The starting design was an antibody Fv modelled against a response regulator from Deinococcus, possibly a single domain of it. It sat mainly across two helices and their adjoining loops.

Target sequence: MVIDDDGAERLLLQEITVDLAVEWVMCSGGADAWTYLHTHPVQLPQVILVDLNLTGEQGLDWVRRVRASPAFSALVILVRSGAMRDEQVREAYQAGASGVLMKPQGLLELEVQMAALVAFYRHGAFRFSPIR

Starting Fv: VH: QVQLVQSGAEMKKPGSSVKVSCKASGGTSRPPYLDWVRQAPGQGLEWMGGIRFLFGTAKYAEKFQGRLTITADRATNTAYMELSSLRFEDTAIYYCARLFIFPRYPDSLDYWGQGTLVTVSS VL: DIVMTQSPLSLPVTPGEPASISCRSNQSFVYSDGISLLNWYLQRPGQSPQVLIYFVSKRVPGVPDRFSGSGSGTDFTLKISRVEAEDVGVYYCMQHDKGIATFGPGTKVDIK

In silico complex, binder last:
């Protein structure tokens, strides 16, 4: 799942991962991501990428809300941003983020980052099973 | 700044093959997408196929399936196209290009190689 | 298969006058916020093609603001508000989707 209010950013992720066998759930904000989680309780995302800055509900507030829900509290959530101060990084982990990603400045670097994430969560990462 | 530099012009006979190279230079990141586009004399642009350097996956226009092979060498940042069973109609300028542009990377302006003239004649 | 068409195929213009080129796709590839991977290229005589517009309406840096793109779904338009002599050449639309690219047939813009 990706949560980003910039449609061009969602399109970018889809296009660069087309050969990595990634199934995307594309969300423009916290509201439609929340709706997806509640309407697909047996097909939860393996990884959620949430932009730090969203129109409407801010990314960290969304993370806190998800972590407060017993059905979703163990989902893998990575916070993404073009830039973050050390305090914002600390706040992201305090909110319950599983990790914090910087948006790379180069397209090749973004492709490498996505390939690494796919490899990590496909081949090595332990994932908590959602509640039935 | 990325530049796409292609190999030189080629004279070929019908039934032979041609291999054209395209090297990304300028000391920056290679493009994740590299496409091959040809233009016959007096005709429009025709997409032939494309490849991604990271994954090496090639895609082809249906017209060129079975005759066209696109490869990449990551060590030299060089892509290749090889077109087999050449016909007179394959006489064209062959371009390599980066056709995929994203908002975060819009200031990369040199997306096309200089072109490679391939002439097929008996 | 994606098929791209353009209208007109030949467009004689008087310098200083506006010009408009239409591009149509047989399939819709509209993403969120109306974004499509739809580019416009200009090929001047004797030159390699150059990109003018990407994502339907965004100008590449250095492209004059007399060029504008618009459209959504299957219908796209390139407009030149005031044609200059340097704008002569062939204009192509191109749609890119999942590693596949398709060019329109081109529109030749010439001075009358």

Binder residues carry H: for the heavy chain or L: for the light, and target residues have no prefix. Numbering is sequential along each chain rather than following an antibody scheme. Every structure and binding outcome here was computed, and none was measured.

The light chain lay along the target from Gly7 to Val18. The heavy chain covered Leu12 and the stretch from Gln105 to Ala115, with salt bridges to Glu9 and Asp19. Each new design was built from, and compared with, the best so far, which I call the template.

The first design combined H:Pro32Asp in CDR-H1 with H:Phe102Arg in CDR-H3. The proline had rested against Leu107 and the phenylalanine against Leu12. The result was a large predicted loss, and the template stayed. The complex could not be placed reliably, so no new contacts could be read. Putting charges against two leucines was a plausible cause, though neither mutation was tested alone.

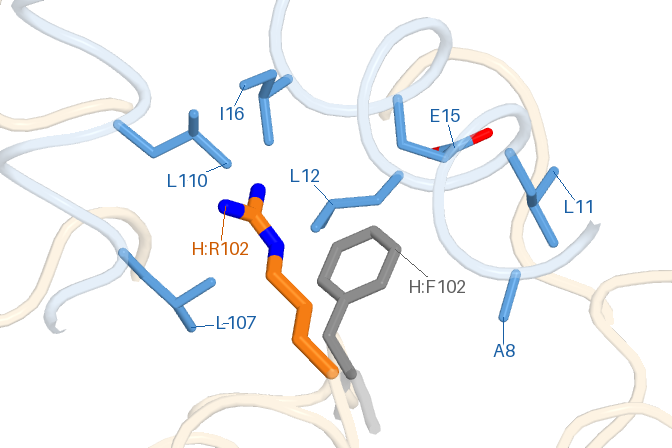
H:Phe102Arg near target Leu11, Leu12 and Glu15, with the old side chain gray, the new one orange and the target blue. Only one of the repeated predictions is pictured each time, with dashes for its possible hydrogen bonds; a bond that most other predictions lack is treated as absent in the text.

Next came H:Phe100Lys with L:Asp97Val, one in each CDR3. The phenylalanine had lain against Glu15, and the aspartate had held a like charge near it. Predicted affinity was about the same, so neither was kept. H:Lys100 formed a salt bridge with Glu15 and L:Val97 had no lasting contact, while L:Lys98 lost its backbone hydrogen bond to Glu15. Better charge matching may have been offset by such losses.

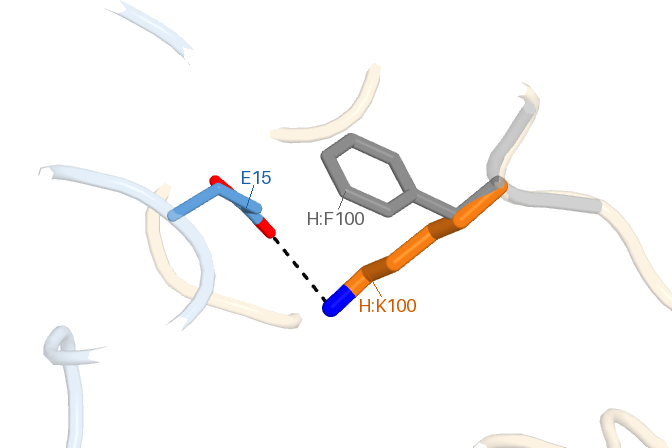
H:Phe100Lys beside target Glu15.

H:Pro32Ser, on its own, replaced the proline next to Leu107. This design was predicted to bind more tightly and became the template. The serine touched Leu108 as well as Leu107. A small, uncharged residue free of proline's ring may have let the loop settle against these leucines, where aspartate would have brought a charge.

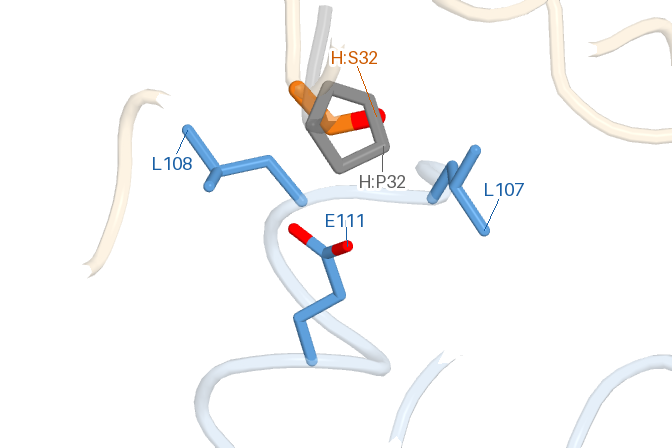
H:Pro32Ser with target Leu107, Leu108 and Glu111.

In CDR-L1, L:Tyr31Phe was paired with L:Asp33Glu. In the template, the tyrosine touched Leu11 and Gln14 and hydrogen-bonded to Glu15, while the aspartate formed a salt bridge with Arg10. The pair gave a predicted gain, and both were carried forward. L:Phe31 gave up the hydrogen bond but extended its contacts to Arg10 and Met26. L:Glu33 kept the salt bridge, and L:Ser32 gained a hydrogen bond to Arg10. Broader ring packing may have helped, but the two mutations were not separated.

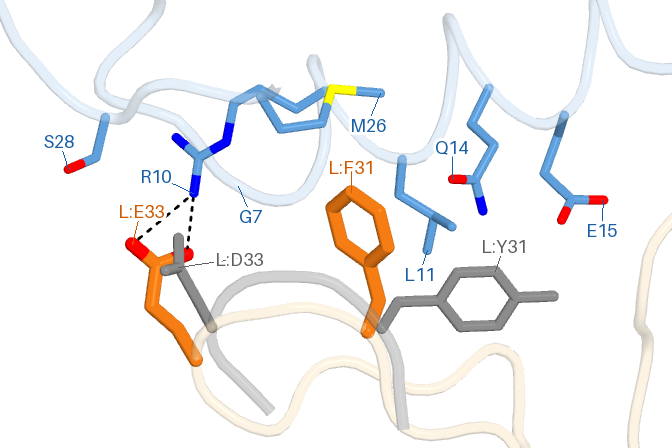
L:Tyr31Phe and L:Asp33Glu among target Arg10, Leu11, Gln14, Glu15 and Met26.

H:Tyr33Arg changed a CDR-H1 ring that lay against Leu107 and hydrogen-bonded to Glu111. Predicted binding hardly moved, and the tyrosine stayed. The arginine found no stable partner despite the acids nearby, and H:Phe100 lost its contacts. H:Ser32 took over hydrogen bonding to Glu111 and H:Phe102 reached Glu15, so neighbours may have compensated.

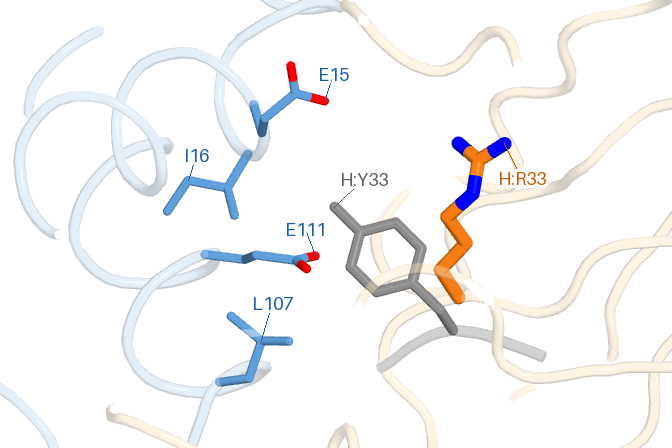
H:Tyr33Arg near target Glu15, Leu107 and Glu111.

Another design joined H:Tyr105Ser in CDR-H3 to L:Phe55Tyr in CDR-L2. The tyrosine had covered Leu12, Gln105, Gly106, Leu107 and Leu110, and the phenylalanine had touched Ala8. There was no clear predicted change, and the template was retained. H:Ser105 only grazed Gln105, and L:Tyr55 stayed on Ala8. H:Phe102 left Ala8 for Gln105, Gly106 and Leu107, which may explain why removing so large a ring was tolerated.

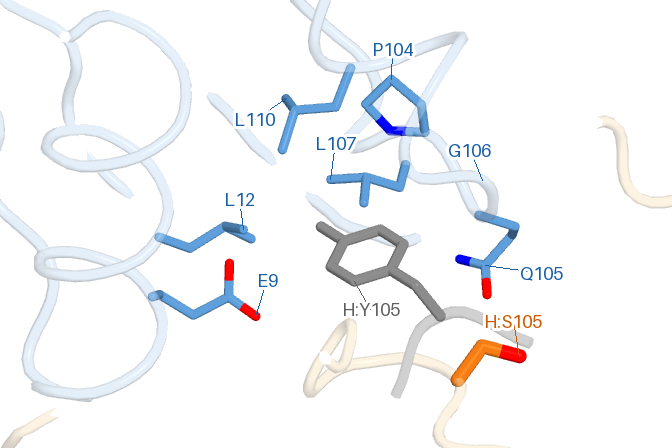
H:Tyr105Ser by target Leu12, Gln105, Gly106, Leu107 and Leu110.

H:Phe100Tyr and H:Phe102Arg altered two CDR-H3 rings, the first touching Leu12, Glu15 and Leu107 and the second Ala8 and Leu12. Together they were predicted to destabilize the complex and were dropped. H:Tyr100 added a hydrogen bond to Glu15, and H:Arg102 formed a salt bridge with it, but the bridge from H:Lys59 to Asp19 disappeared. Both designs containing H:Arg102 had lost predicted affinity, suggesting that the surface around Leu12 preferred a nonpolar ring, although each carried a second mutation.

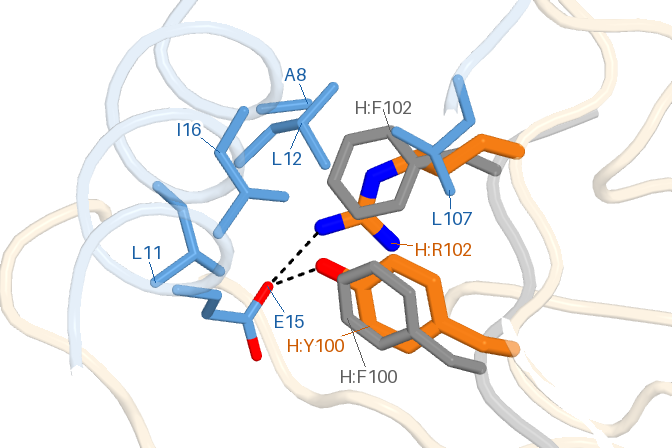
H:Phe100Tyr and H:Phe102Arg around target Ala8, Leu12, Glu15 and Leu107.

L:Ser32Asp was then tried with L:Lys98Arg. The serine had hydrogen-bonded to Arg10, and the CDR-L3 lysine had touched Val18 and bonded to Glu15 through its backbone. The design was predicted to bind about as well as the template, which stood. L:Asp32 made a salt bridge with Arg10, perhaps redundant given L:Glu33. L:Arg98 reproduced the lysine's contacts, as might be expected of another long side chain on the same backbone.

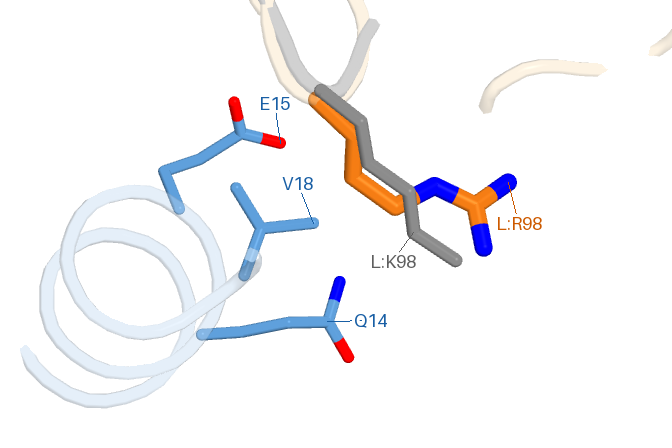
L:Lys98Arg alongside target Gln14, Glu15 and Val18.

H:Phe100Tyr returned, now with L:Gly99Asp. The phenylalanine had contacted Leu12, Glu15 and Leu107, while the CDR-L3 glycine only brushed Glu15. Predicted affinity was much lower, and both were discarded. H:Tyr100 kept Glu15 but lost the leucines, and L:Asp99 made no consistent contact. An extra acid near Glu15, or the loss of glycine's flexibility, could have disturbed the fit. The tyrosine might also have contributed, since both designs containing it were predicted losses.

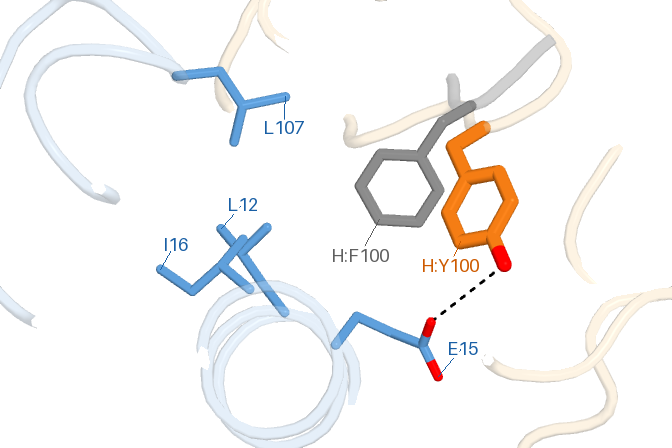
H:Phe100Tyr with target Leu12, Glu15, Ile16 and Leu107.

L:His96Tyr and L:Asp97Ser changed adjacent CDR-L3 positions. The histidine had only slight contact with Glu15, and the aspartate still placed a negative charge near it. This pair was predicted to stabilize the complex and became the template. Both new residues merely skimmed Glu15, so relief of charge repulsion was a reasonable explanation. However, removing that acid with L:Asp97Val had brought no predicted gain alongside H:Phe100Lys, so the serine itself or the tyrosine may have mattered.

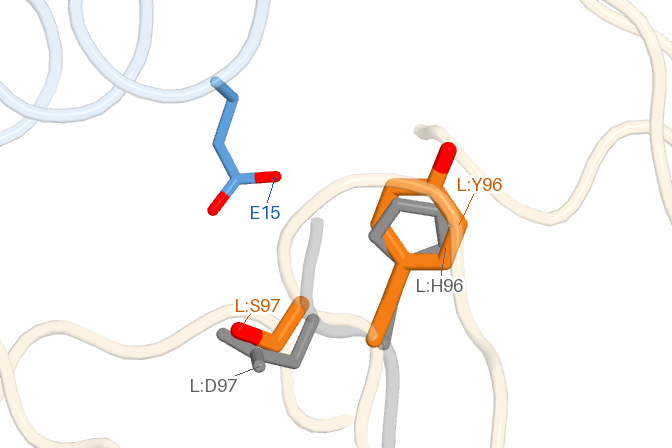
L:Asp97Ser and L:His96Tyr near target Glu15.

H:Phe55Thr in CDR-H2 came with H:Arg104Gly in CDR-H3. The ring had sat against Leu20 and Ala115. The arginine had formed a salt bridge with Glu9, touched Lys103 and hydrogen-bonded to the Pro104 backbone. The design was predicted to bind more weakly and was set aside. H:Thr55 barely reached Asp19, and H:Gly104 barely reached Gln105. New contacts from H:Asp107 and H:Arg52 apparently did not replace the hydrophobic and charged anchors, whose separate importance remained unknown.

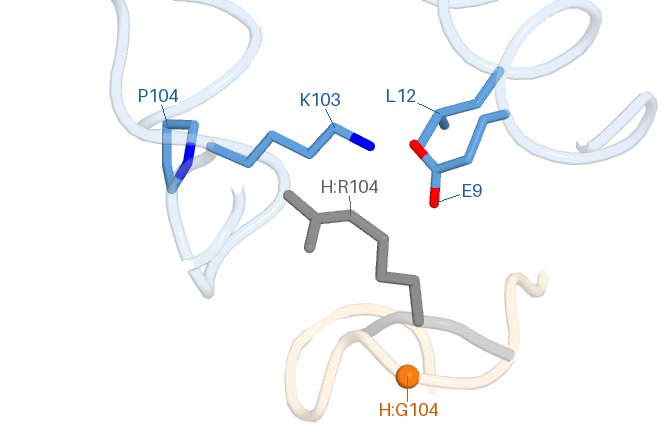
H:Arg104Gly next to target Glu9, Lys103 and Pro104.

H:Tyr33Phe removed the hydroxyl from the ring that touched Leu107 and hydrogen-bonded to Glu111. Predicted affinity was essentially unchanged, so tyrosine remained. The phenylalanine lay against Ile16 and Leu107 and no longer contacted Glu111. With arginine also tolerated here, the tyrosine's hydrogen bond appeared dispensable.

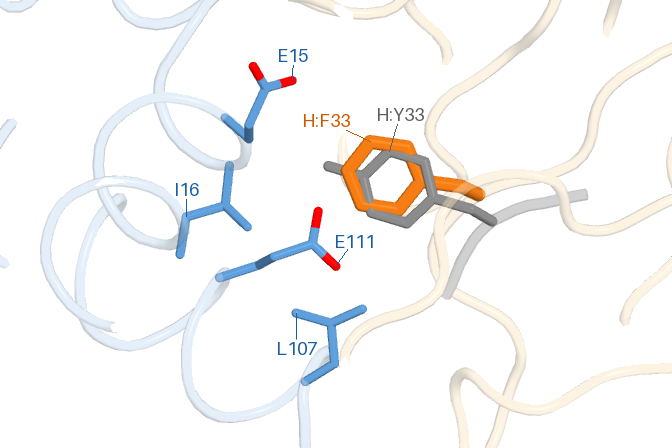
H:Tyr33Phe among target Ile16, Leu107 and Glu111.

H:Pro31Ile replaced a CDR-H1 proline that had no persistent target contact. It produced neither a predicted gain nor a loss, and was not adopted. The isoleucine also stayed clear of the target, so its hydrophobic side chain presumably had nothing to add.

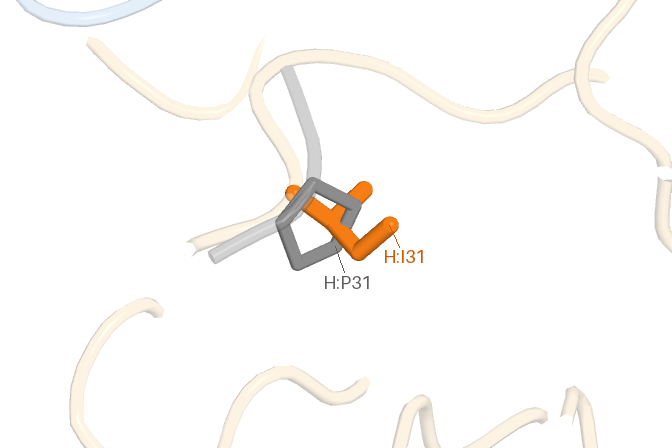
H:Pro31Ile, with no target residue close enough to be drawn.

H:Arg30Ile was combined with L:Phe31Ile. The CDR-H1 arginine had only grazed Leu108, whereas the phenylalanine spanned Arg10, Leu11, Gln14 and Met26. The outcome was a predicted loss, leaving the template in place. H:Ile30 made no lasting contact, H:Ser32 lost Leu107, and L:Ile31 retained only Leu11. The shorter, branched side chain probably could not cover what the ring had, though the heavy-chain mutation may have shared the cost.

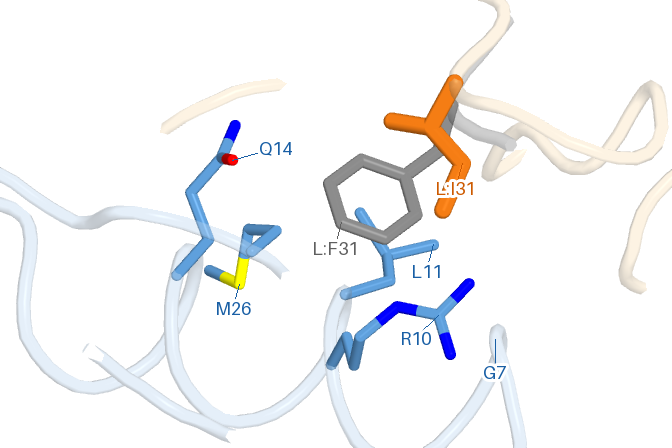
L:Phe31Ile with target Arg10, Leu11, Gln14 and Met26.

The best design overall carried H:Pro32Ser, L:Tyr31Phe, L:Asp33Glu, L:His96Tyr and L:Asp97Ser. It was predicted to bind much more tightly than the start, with moderate confidence in the modelled interface.

Final Fv: VH: QVQLVQSGAEMKKPGSSVKVSCKASGGTSRPSYLDWVRQAPGQGLEWMGGIRFLFGTAKYAEKFQGRLTITADRATNTAYMELSSLRFEDTAIYYCARLFIFPRYPDSLDYWGQGTLVTVSS VL: DIVMTQSPLSLPVTPGEPASISCRSNQSFVFSEGISLLNWYLQRPGQSPQVLIYFVSKRVPGVPDRFSGSGSGTDFTLKISRVEAEDVGVYYCMQYSKGIATFGPGTKVDIK

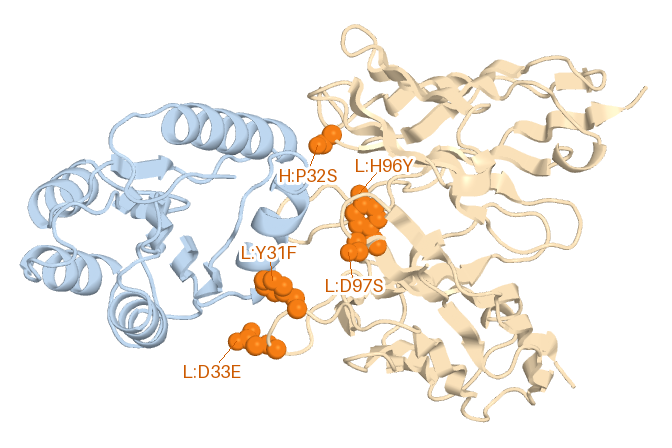
The whole final complex, with the target pale blue, the binder pale orange and side chains that differ from the start as orange spheres.

For this target, the predictions favored aromatic cover over the nonpolar patches: H:Phe100 and H:Phe102 around Leu12, L:Phe31 over Leu11 and Met26, and H:Phe55 against Leu20 and Ala115. Small, neutral H:Ser32 suited Leu107, the only gain traced to a single mutation. The best model also used basic side chains at the edges, with H:Arg104 meeting Glu9, H:Lys59 meeting Asp19, and H:Arg52 meeting both Asp19 and Glu111. H:Tyr33 and H:Tyr105 contacted the target but appeared replaceable, and additional salt bridges to Glu15 or Arg10 brought no predicted gain.

With the caution that these lessons came from paired mutations, the predictions favored avoiding charges at H:32 and H:102, tyrosine at H:100, acids in CDR-L3 near Glu15, and smaller side chains at L:31, H:55 and H:104.